Editing an antibody against a c-type cytochrome

The starting design is an antibody Fv that sits mainly on the surface loops of a c-type cytochrome from Pseudomonadota. The structures and binding outcomes described here all come from computation, and none has been measured. Residues are numbered sequentially along each chain.

Target: MAKSFAPLLGVTALLCLPALADQDPTARGQALFTGEATPACAICHTLAAAGTSGQIGPNLDELGPTADMVRNAVSRGVGVMPAYADALSSDDIEALVTFVTDATGGD

Starting design: VH: QVQLQQSGAELARPGASVKLSCKATGYTFTDHAIQWVKQRPGQGMEWIGAIIPLIDYTRYTQKFKGKATLTADKSSSTAFMQLRSLASEDSAVYYCARDPSGSGYDTFAYWGQGTTLTVSS VL: QAVVTQESALTTSPGETVTLTCRSSTGAVDVLLLANWVQEKPDHLFTGLIGGTSNRTPGVPARFSGSLIGDKAALTITGAQTEDEAIYFCALAFSDLWVFGGGTKLTVL

The predicted pose of the binder on its target:
Amino acid sequence: MAKSFAPLLGVTALLCLPALADQDPTARGQALFTGEATPACAICHTLAAAGTSGQIGPNLDELGPTADMVRNAVSRGVGVMPAYADALSSDDIEALVTFVTDATGGD
Amino acid sequence: QVQLQQSGAELARPGASVKLSCKATGYTFTDHAIQWVKQRPGQGMEWIGAIIPLIDYTRYTQKFKGKATLTADKSSSTAFMQLRSLASEDSAVYYCARDPSGSGYDTFAYWGQGTTLTVSS
Amino acid sequence: QAVVTQESALTTSPGETVTLTCRSSTGAVDVLLLANWVQEKPDHLFTGLIGGTSNRTPGVPARFSGSLIGDKAALTITGAQTEDEAIYFCALAFSDLWVFGGGTKLTVL
Repeated sequence: MAKSFAPLLGVTALLCLPALADQDPTARGQALFTGEATPACAICHTLAAAGTSGQIGPNLDELGPTADMVRNAVSRGVGVMPAYADALSSDDIEALVTFVTDATGGD
Repeated sequence: QVQLQQSGAELARPGASVKLSCKATGYTFTDHAIQWVKQRPGQGMEWIGAIIPLIDYTRYTQKFKGKATLTADKSSSTAFMQLRSLASEDSAVYYCARDPSGSGYDTFAYWGQGTTLTVSS
Repeated sequence: QAVVTQESALTTSPGETVTLTCRSSTGAVDVLLLANWVQEKPDHLFTGLIGGTSNRTPGVPARFSGSLIGDKAALTITGAQTEDEAIYFCALAFSDLWVFGGGTKLTVL
């Protein structure tokens, strides 16, 4: 008599939790920024939302880059900044774009 | 006070190699990148590339890939640029430069005095 | 390939305000956010003045300021001094590299 309710609830819970964790672009962008990109963006950049204070590259809160600026710089590099297109997927690059523009108010 | 002291003038023959140095003082060497610039008389200024000593990362303009090799020695706070297969067009003044502290902008705030390279047959 | 364009020469007088300009040959404006201004005096004496369009390097006199005017980065010298006679280079950051302008020779008479 108790078999029909437990399987349905367990399947629904499993489908929801992993998908939500993996699809949060702000959380993914923050993880890439602080450590999972190689080299980590945090080594070179100050960004208050990430709690970072790197001085090699621009302070991103002061720069306020647009989404296109972040995408182009991360993909192809700019000046001393590394290019990441060979190491990061397009989804990862977009996660960084979203995280930085949300943190700095850029569009 | 930030200072970038570059090595002395070089005279070289075509086909040789040369290694130029840039000794940094007045700051923590691994907190900043070192950038390299070429200036030929009447030709303006060309960005060669940069090194991030903390992570031993280098970038080069396409023109200088295979020509220039950037290295750094963290223990002596010195950046190096090796130029190989020297030709007459490599005769120039070469500068190292650094960004300002704390502002977070990748800029050419502090410059070395330059090293003159003359390539003559 | 983008070219960085500056005035070749400007003349001013002590006490005058003068503005130097810098742009991408394509009219692109996103490259201006990191604009750098560098002063070259005789015997290859280079001093960085401005980075990030408007941020004065520590120790640079307050008469030097940076701004954006339309599709141009601008260096303004408010109250020019005779020692400001120099060549002024602009550098813009493109996706692959820094590109320097040809420099503006400023004469102060």

Heavy-chain A33, A50 and I52 gather around target V80, while heavy-chain R59 hydrogen bonds to the nearby target backbone. Heavy-chain I55 rests against target P39 and I43, and heavy-chain Y105 against target P58 and L63. The light chain reaches target M69, R76 and V78. Each variant is built on the current lead, the best design so far, and compared with it.

Q: Light-chain S95 hydrogen bonds to target R76 and, backbone to backbone, to V78. Light-chain D96 only grazes target R76, G77 and G79. What does S95D/D96G do?

A: The pair is predicted to boost binding and becomes the current lead. D95 forms a salt bridge with target R76, and G96 makes a backbone hydrogen bond with target G79. Charge pairing and a closer approach to the loop could both help, though this variant cannot separate them.

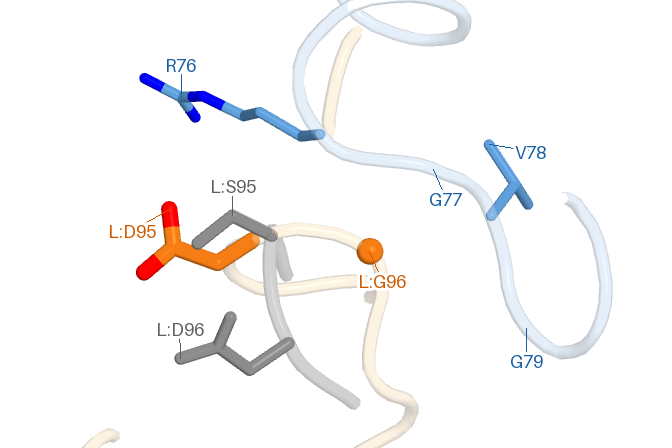
Light-chain S95D/D96G beside target R76 to G79, with old side chains in gray, new ones in orange and target residues in blue. Each close-up shows one of several predicted models, with close polar atoms joined by dashes; some don't hold up in repeat predictions, and the text doesn't count them.

Q: Heavy-chain S103, in CDR-H3, has no consistent contact with the target. Does S103D matter?

A: It is predicted to diminish binding, so the serine stays. The aspartate makes no lasting contact either, which leaves the loss unexplained.

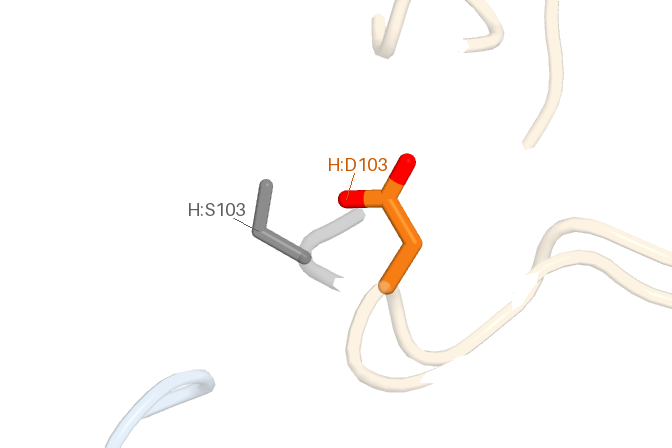
Heavy-chain S103D, with no target residue near enough to draw.

Q: Heavy-chain I52 lies against target I56 and V80. Heavy-chain R59 touches V80 and hydrogen bonds to the backbone of target R76, G79 and M81. How does I52L/R59I fare?

A: Predicted binding is greatly diminished, and the pair is dropped. L52 keeps the same partners, but I59 merely rests on target G79. An isoleucine side chain cannot donate hydrogen bonds, which is a likely cause, although the leucine may share the blame.

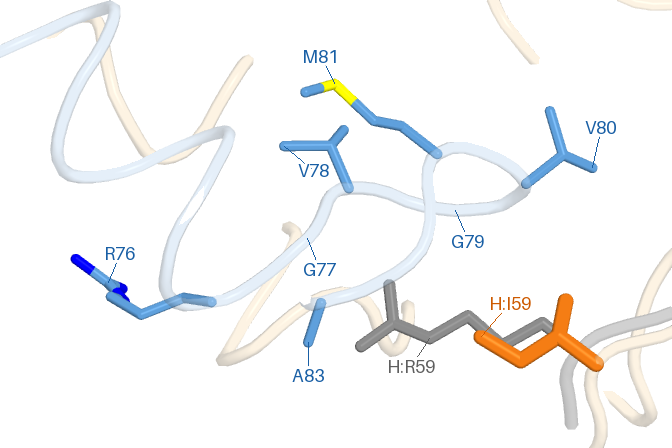
Heavy-chain R59I by the target stretch from R76 to M81, plus A83.

Q: What about heavy-chain I52V alone, in that same spot between target I56 and V80?

A: This edit is predicted to diminish binding and is set aside. Valine still reaches both residues, but with one carbon fewer it probably fills the space less snugly.

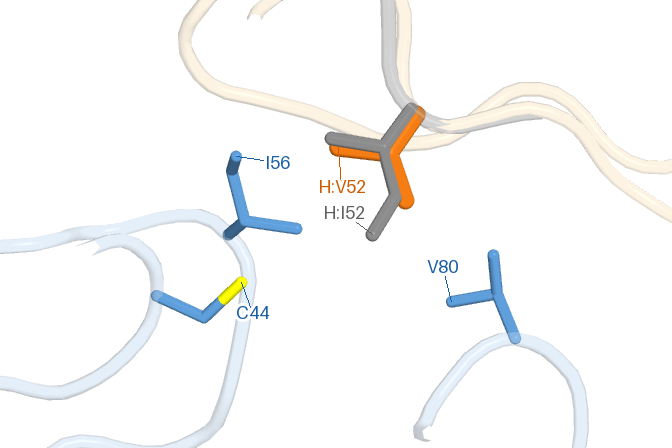
Heavy-chain I52V among target C44, I56 and V80.

Q: Light-chain A93, in CDR-L3, makes no regular contact with the target. What happens with A93V?

A: A boost in binding is predicted, and V93 joins the current lead. It only brushes target G77 and V78, while light-chain L32 loses a contact with target N72. The larger side chain may fill a small gap or steady its own loop, but contacts this faint do not settle the reason.

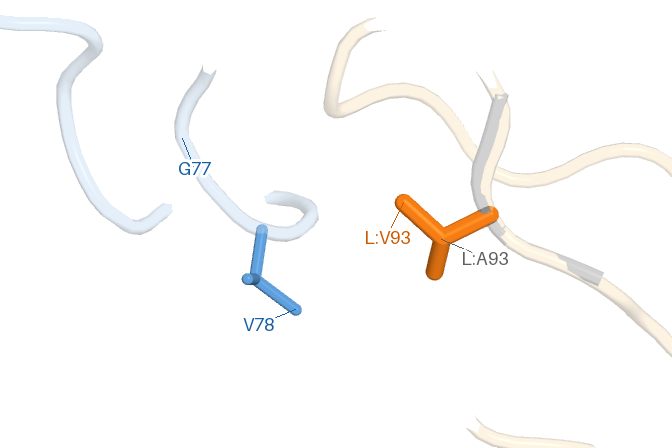
Light-chain A93V near target G77 and V78.

Q: Light-chain L34 leans on target V78. What does the aromatic ring of L34F bring?

A: Predicted binding is about the same, so the leucine is kept. F34 touches target M69 as well as V78, and light-chain V31 also meets M69. Added contacts do not necessarily make a better design.

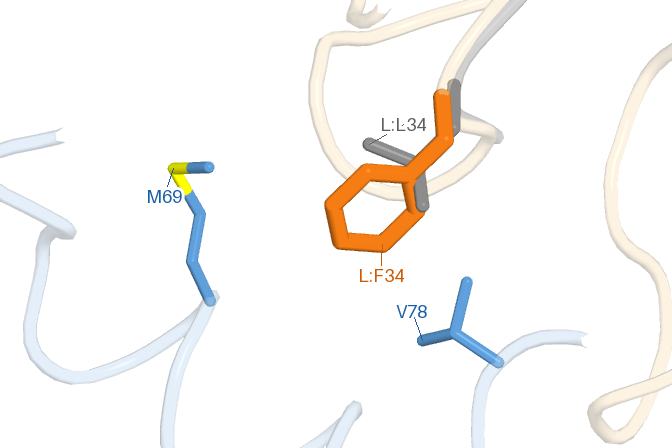
Light-chain L34F with target M69 and V78.

Q: Heavy-chain D31 shares a backbone hydrogen bond with target I56, and heavy-chain A50 sits against target V80. What comes of D31Y/A50F?

A: Together they are predicted to diminish binding sharply, and neither is kept. Y31 touches target Q55 and loses the bond to I56, while F50 stays on V80. The binder shifts, pulling heavy-chain W47 off target G79 and breaking the bonds from heavy-chain R59 to target R76 and G79. A ring may be too bulky in the alanine's place, though neither edit is tested alone.

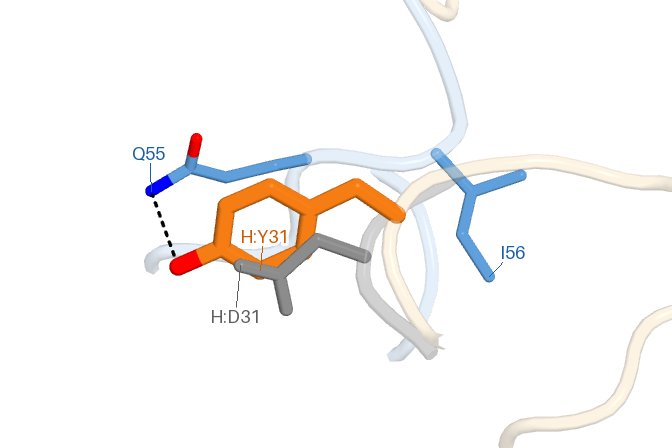
Heavy-chain D31Y beside target Q55 and I56.

Q: How does a charge, introduced by I52D, do where heavy-chain I52 meets target I56 and V80?

A: The prediction is for greatly diminished binding, so the lead stands. D52 touches I56 but not V80, and heavy-chain A50 and R59 lose their contact with V80 too, although heavy-chain A33 gains one. A carboxylate among hydrophobic side chains probably gives up water without finding a partner.

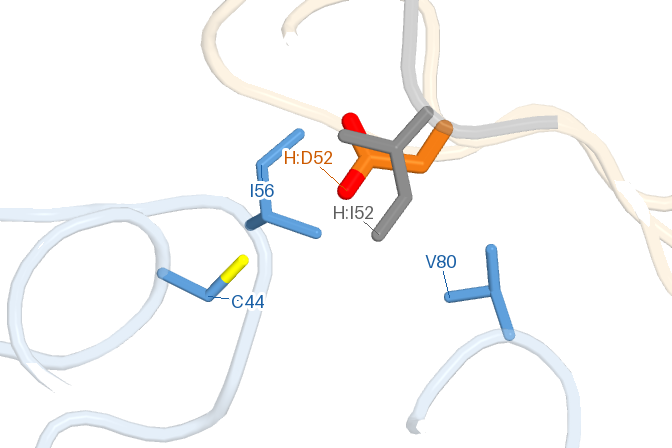
Heavy-chain I52D with target C44, I56 and V80.

Q: Heavy-chain D31 bonds to target I56 through its backbone. Does the side-chain swap D31I make a difference?

A: It is predicted to diminish binding and is discarded. I31 only skims target Q55 and I56, and the backbone bond disappears, as it did in the tyrosine variant. A bulkier, less polar side chain may keep the two backbones from lining up.

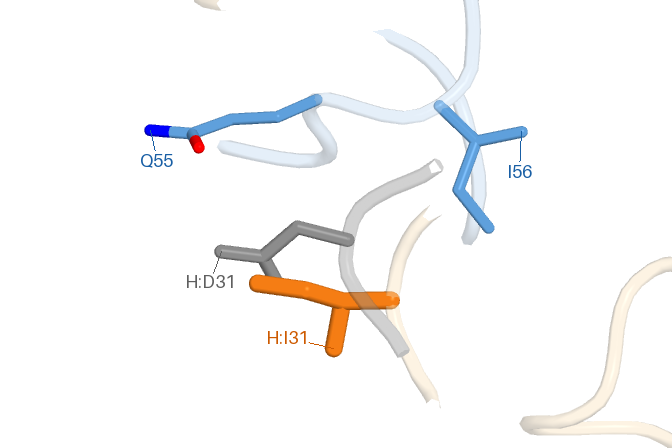
Heavy-chain D31I next to target Q55 and I56.

Q: Light-chain L34 is still resting on target V78. What does its isomer do in L34I?

A: Predicted binding is essentially unchanged, and L34 remains. I34 has only a glancing contact with V78, while light-chain D30 gains a hydrogen bond to target N72 and light-chain L33 meets target M69. The position seems tolerant of different hydrophobic shapes.

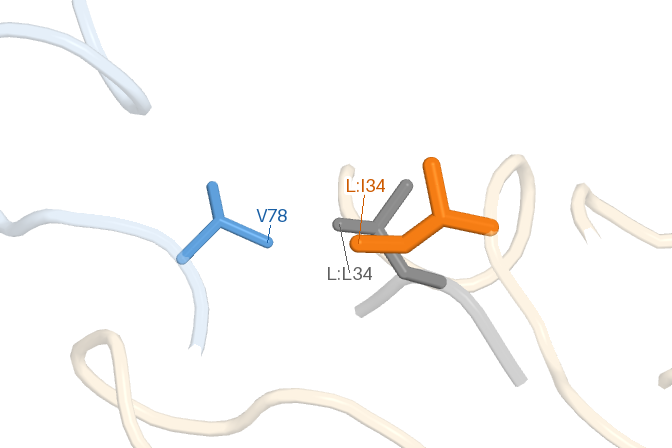
Light-chain L34I alongside target V78.

Q: Heavy-chain R59 bonds to the backbone of target R76, G79 and M81, and light-chain D95 only lightly touches R76 in this model of the lead. What follows from heavy-chain R59Q with light-chain D95M?

A: The combination is predicted to diminish binding and is not carried forward. Q59 touches target G79 and V80 without the arginine's hydrogen bonds, and M95 lies along target R76 with no charge to offer it. Either change could account for the loss.

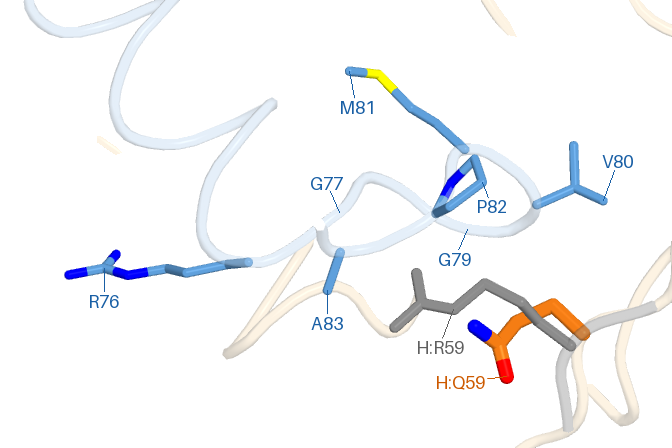
Heavy-chain R59Q near target R76, G77 and G79 to A83.

Q: Heavy-chain D99, in CDR-H3, just grazes target Q55 and I56. What does reversing its charge with D99R do?

A: The edit is predicted to boost binding and enters the current lead. R99 hydrogen bonds to the backbone of target G57 and lies against G57 and P58. Heavy-chain H32 also gains contact with target Q55, and heavy-chain D106 with P58. Arginine probably succeeds through its reach and its ability to donate a hydrogen bond, both of which aspartate lacks.

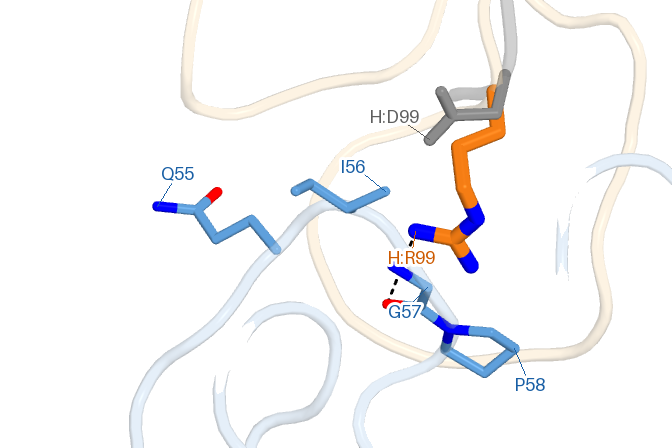
Heavy-chain D99R along target Q55 to P58.

Q: What if heavy-chain I52, against target I56 and V80, becomes aromatic through I52F?

A: Binding is predicted to diminish steeply, and the isoleucine stays. F52 keeps I56 but trades V80 for target I43 and C44. Heavy-chain I55 loses its contact with I43, and heavy-chain D31 its backbone bond to I56. The ring appears too large for the site and disturbs its neighbors.

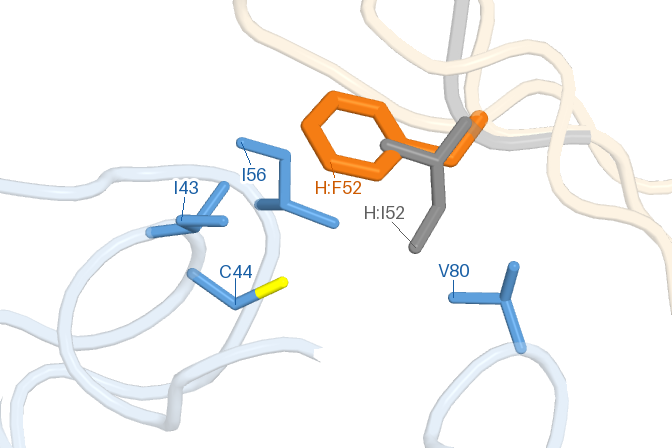
Heavy-chain I52F amid target I43, C44, I56 and V80.

Q: Light-chain G96 has a backbone hydrogen bond with target G79. What happens when G96D restores the starting residue?

A: The reversal is predicted to diminish binding, so G96 is retained. D96 keeps the bond and adds contact with target G77, and a few other contacts appear nearby, so the contacts alone do not explain the drop. Glycine evidently has value of its own here, perhaps through backbone flexibility or by keeping a charge away from the target loop.

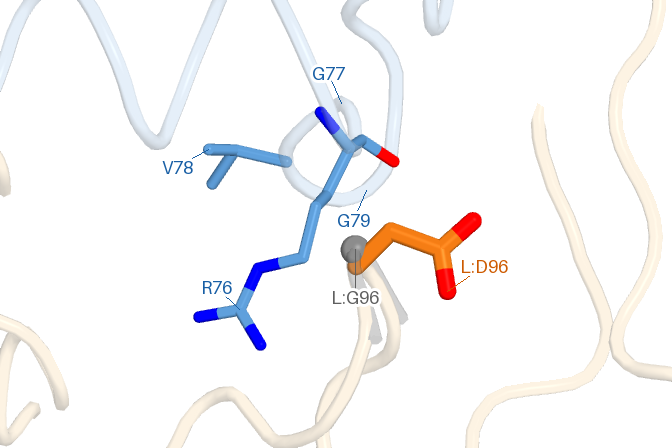
Light-chain G96D beside target R76 to G79.

Q: Heavy-chain Y105 rests against target L63. How does Y105L compare?

A: Predicted binding holds about level, and the lead keeps its tyrosine. L105 also reaches L63, suggesting that the ring is not essential. Elsewhere, heavy-chain D31 replaces H32 against target Q55, and heavy-chain D106 leaves target P58.

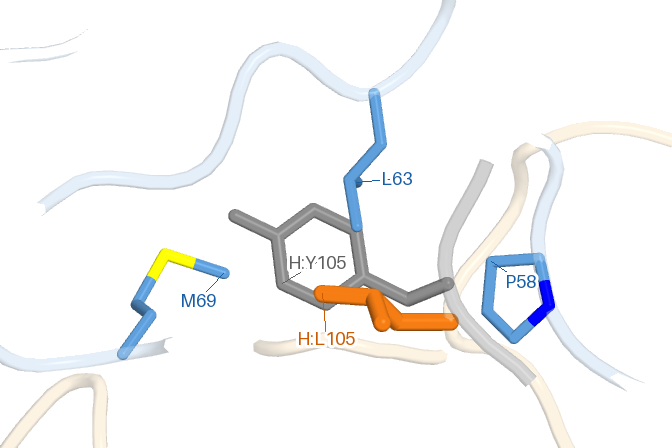
Heavy-chain Y105L with target P58, L63 and M69.

Q: Heavy-chain I55 touches target P39 and I43, while heavy-chain R59 bonds to the target backbone around G79. What is the effect of I55Y/R59S?

A: Greatly diminished binding is predicted, and both edits are left behind. Y55 keeps the same partners, but S59 bonds only to G79, and heavy-chain R99 loses its bond to target G57. Serine is probably too short to span the loop. Every variant replacing R59 fares worse, though each carries a second edit.

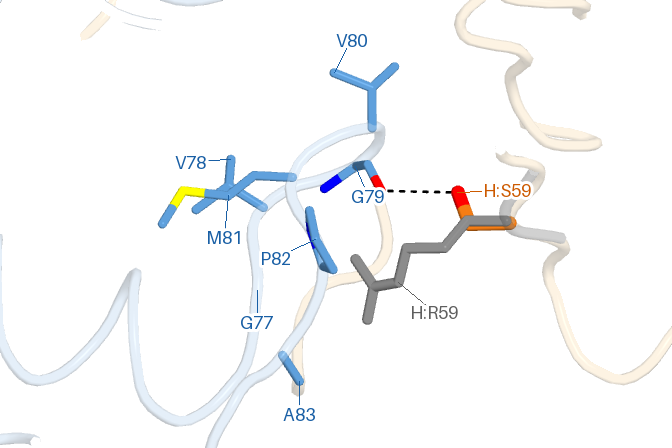
Heavy-chain R59S facing target G77 to A83.

Q: Heavy-chain H32 touches target Q55 and hydrogen bonds to its backbone. What changes with H32Q?

A: There is no appreciable change in predicted binding, so H32 stays. Glutamine preserves the hydrogen bond while losing the other contact, which suggests that either polar side chain can serve.

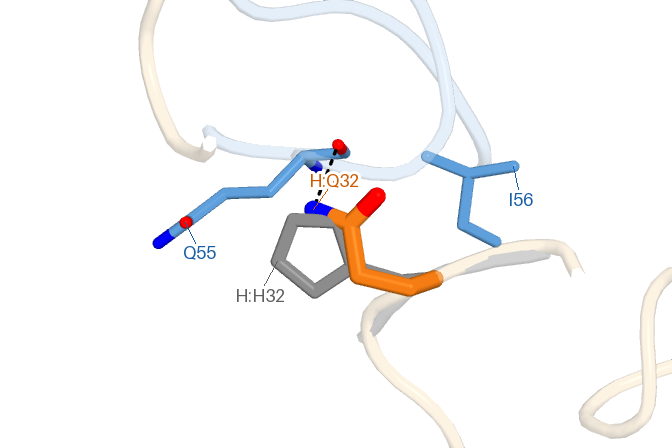
Heavy-chain H32Q by target Q55 and I56.

Q: Heavy-chain R99 bonds to the backbone of target G57 and lies against G57 and P58. What does R99A do?

A: It is predicted to diminish binding, and the arginine is kept. A99 makes no lasting contact, and heavy-chain H32 and D106 ease away from target Q55 and P58. This suggests that the earlier gain depends on the arginine itself, beyond the removal of a negative charge.

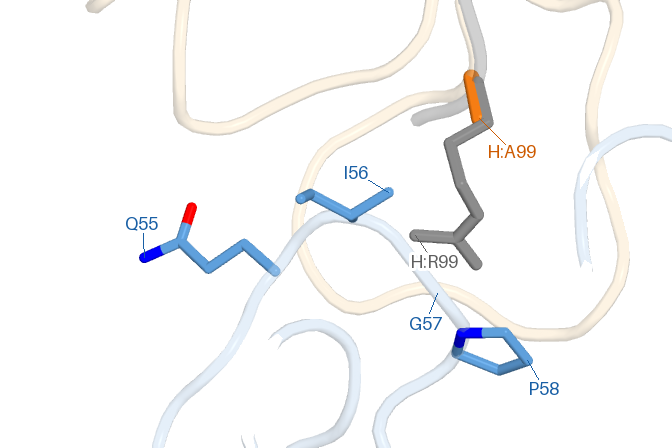
Heavy-chain R99A near target Q55 to P58.

The best design overall carries light-chain A93V/S95D/D96G and heavy-chain D99R. It is predicted to bind far better than the starting design, and its interface is modelled with confidence.

Final design: VH: QVQLQQSGAELARPGASVKLSCKATGYTFTDHAIQWVKQRPGQGMEWIGAIIPLIDYTRYTQKFKGKATLTADKSSSTAFMQLRSLASEDSAVYYCARRPSGSGYDTFAYWGQGTTLTVSS VL: QAVVTQESALTTSPGETVTLTCRSSTGAVDVLLLANWVQEKPDHLFTGLIGGTSNRTPGVPARFSGSLIGDKAALTITGAQTEDEAIYFCALVFDGLWVFGGGTKLTVL

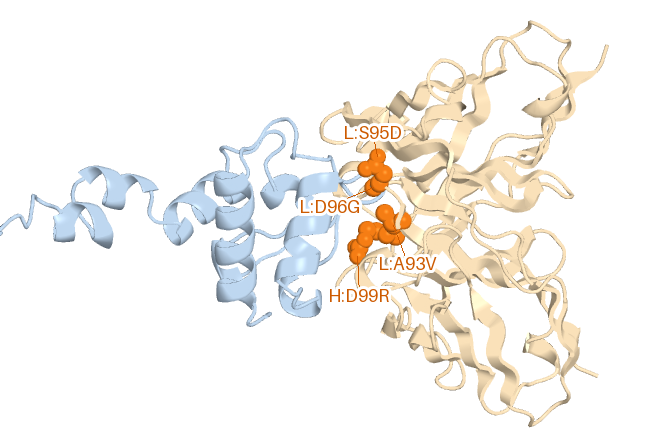
The whole final complex, with the target in pale blue, the binder in pale orange and the side chains that differ from the start as orange spheres.

The predictions favor a binder that grips two target loops, Q55 to P58 and R76 to P82, through backbone hydrogen bonds around a hydrophobic center. Arginine suits heavy-chain 99, reaching target G57, and appears to suit heavy-chain 59, reaching target R76, G79 and M81. Isoleucine is the best fit tried at heavy-chain 52, between target I56 and V80, and aspartate is preferred at heavy-chain 31. On the light chain, the favored set is valine at 93, glycine at 96 and aspartate at 95 opposite target R76, although that aspartate is never tested alone.

There is latitude among the hydrophobic residues tried at light-chain 34 and heavy-chain 105, and between histidine and glutamine at heavy-chain 32. The predictions argue against a smaller, charged or aromatic residue at heavy-chain 52, against giving up either arginine, and against aspartate at heavy-chain 103 or light-chain 96. Bulky hydrophobic residues also look unfavorable at heavy-chain 31, and possibly at heavy-chain 50.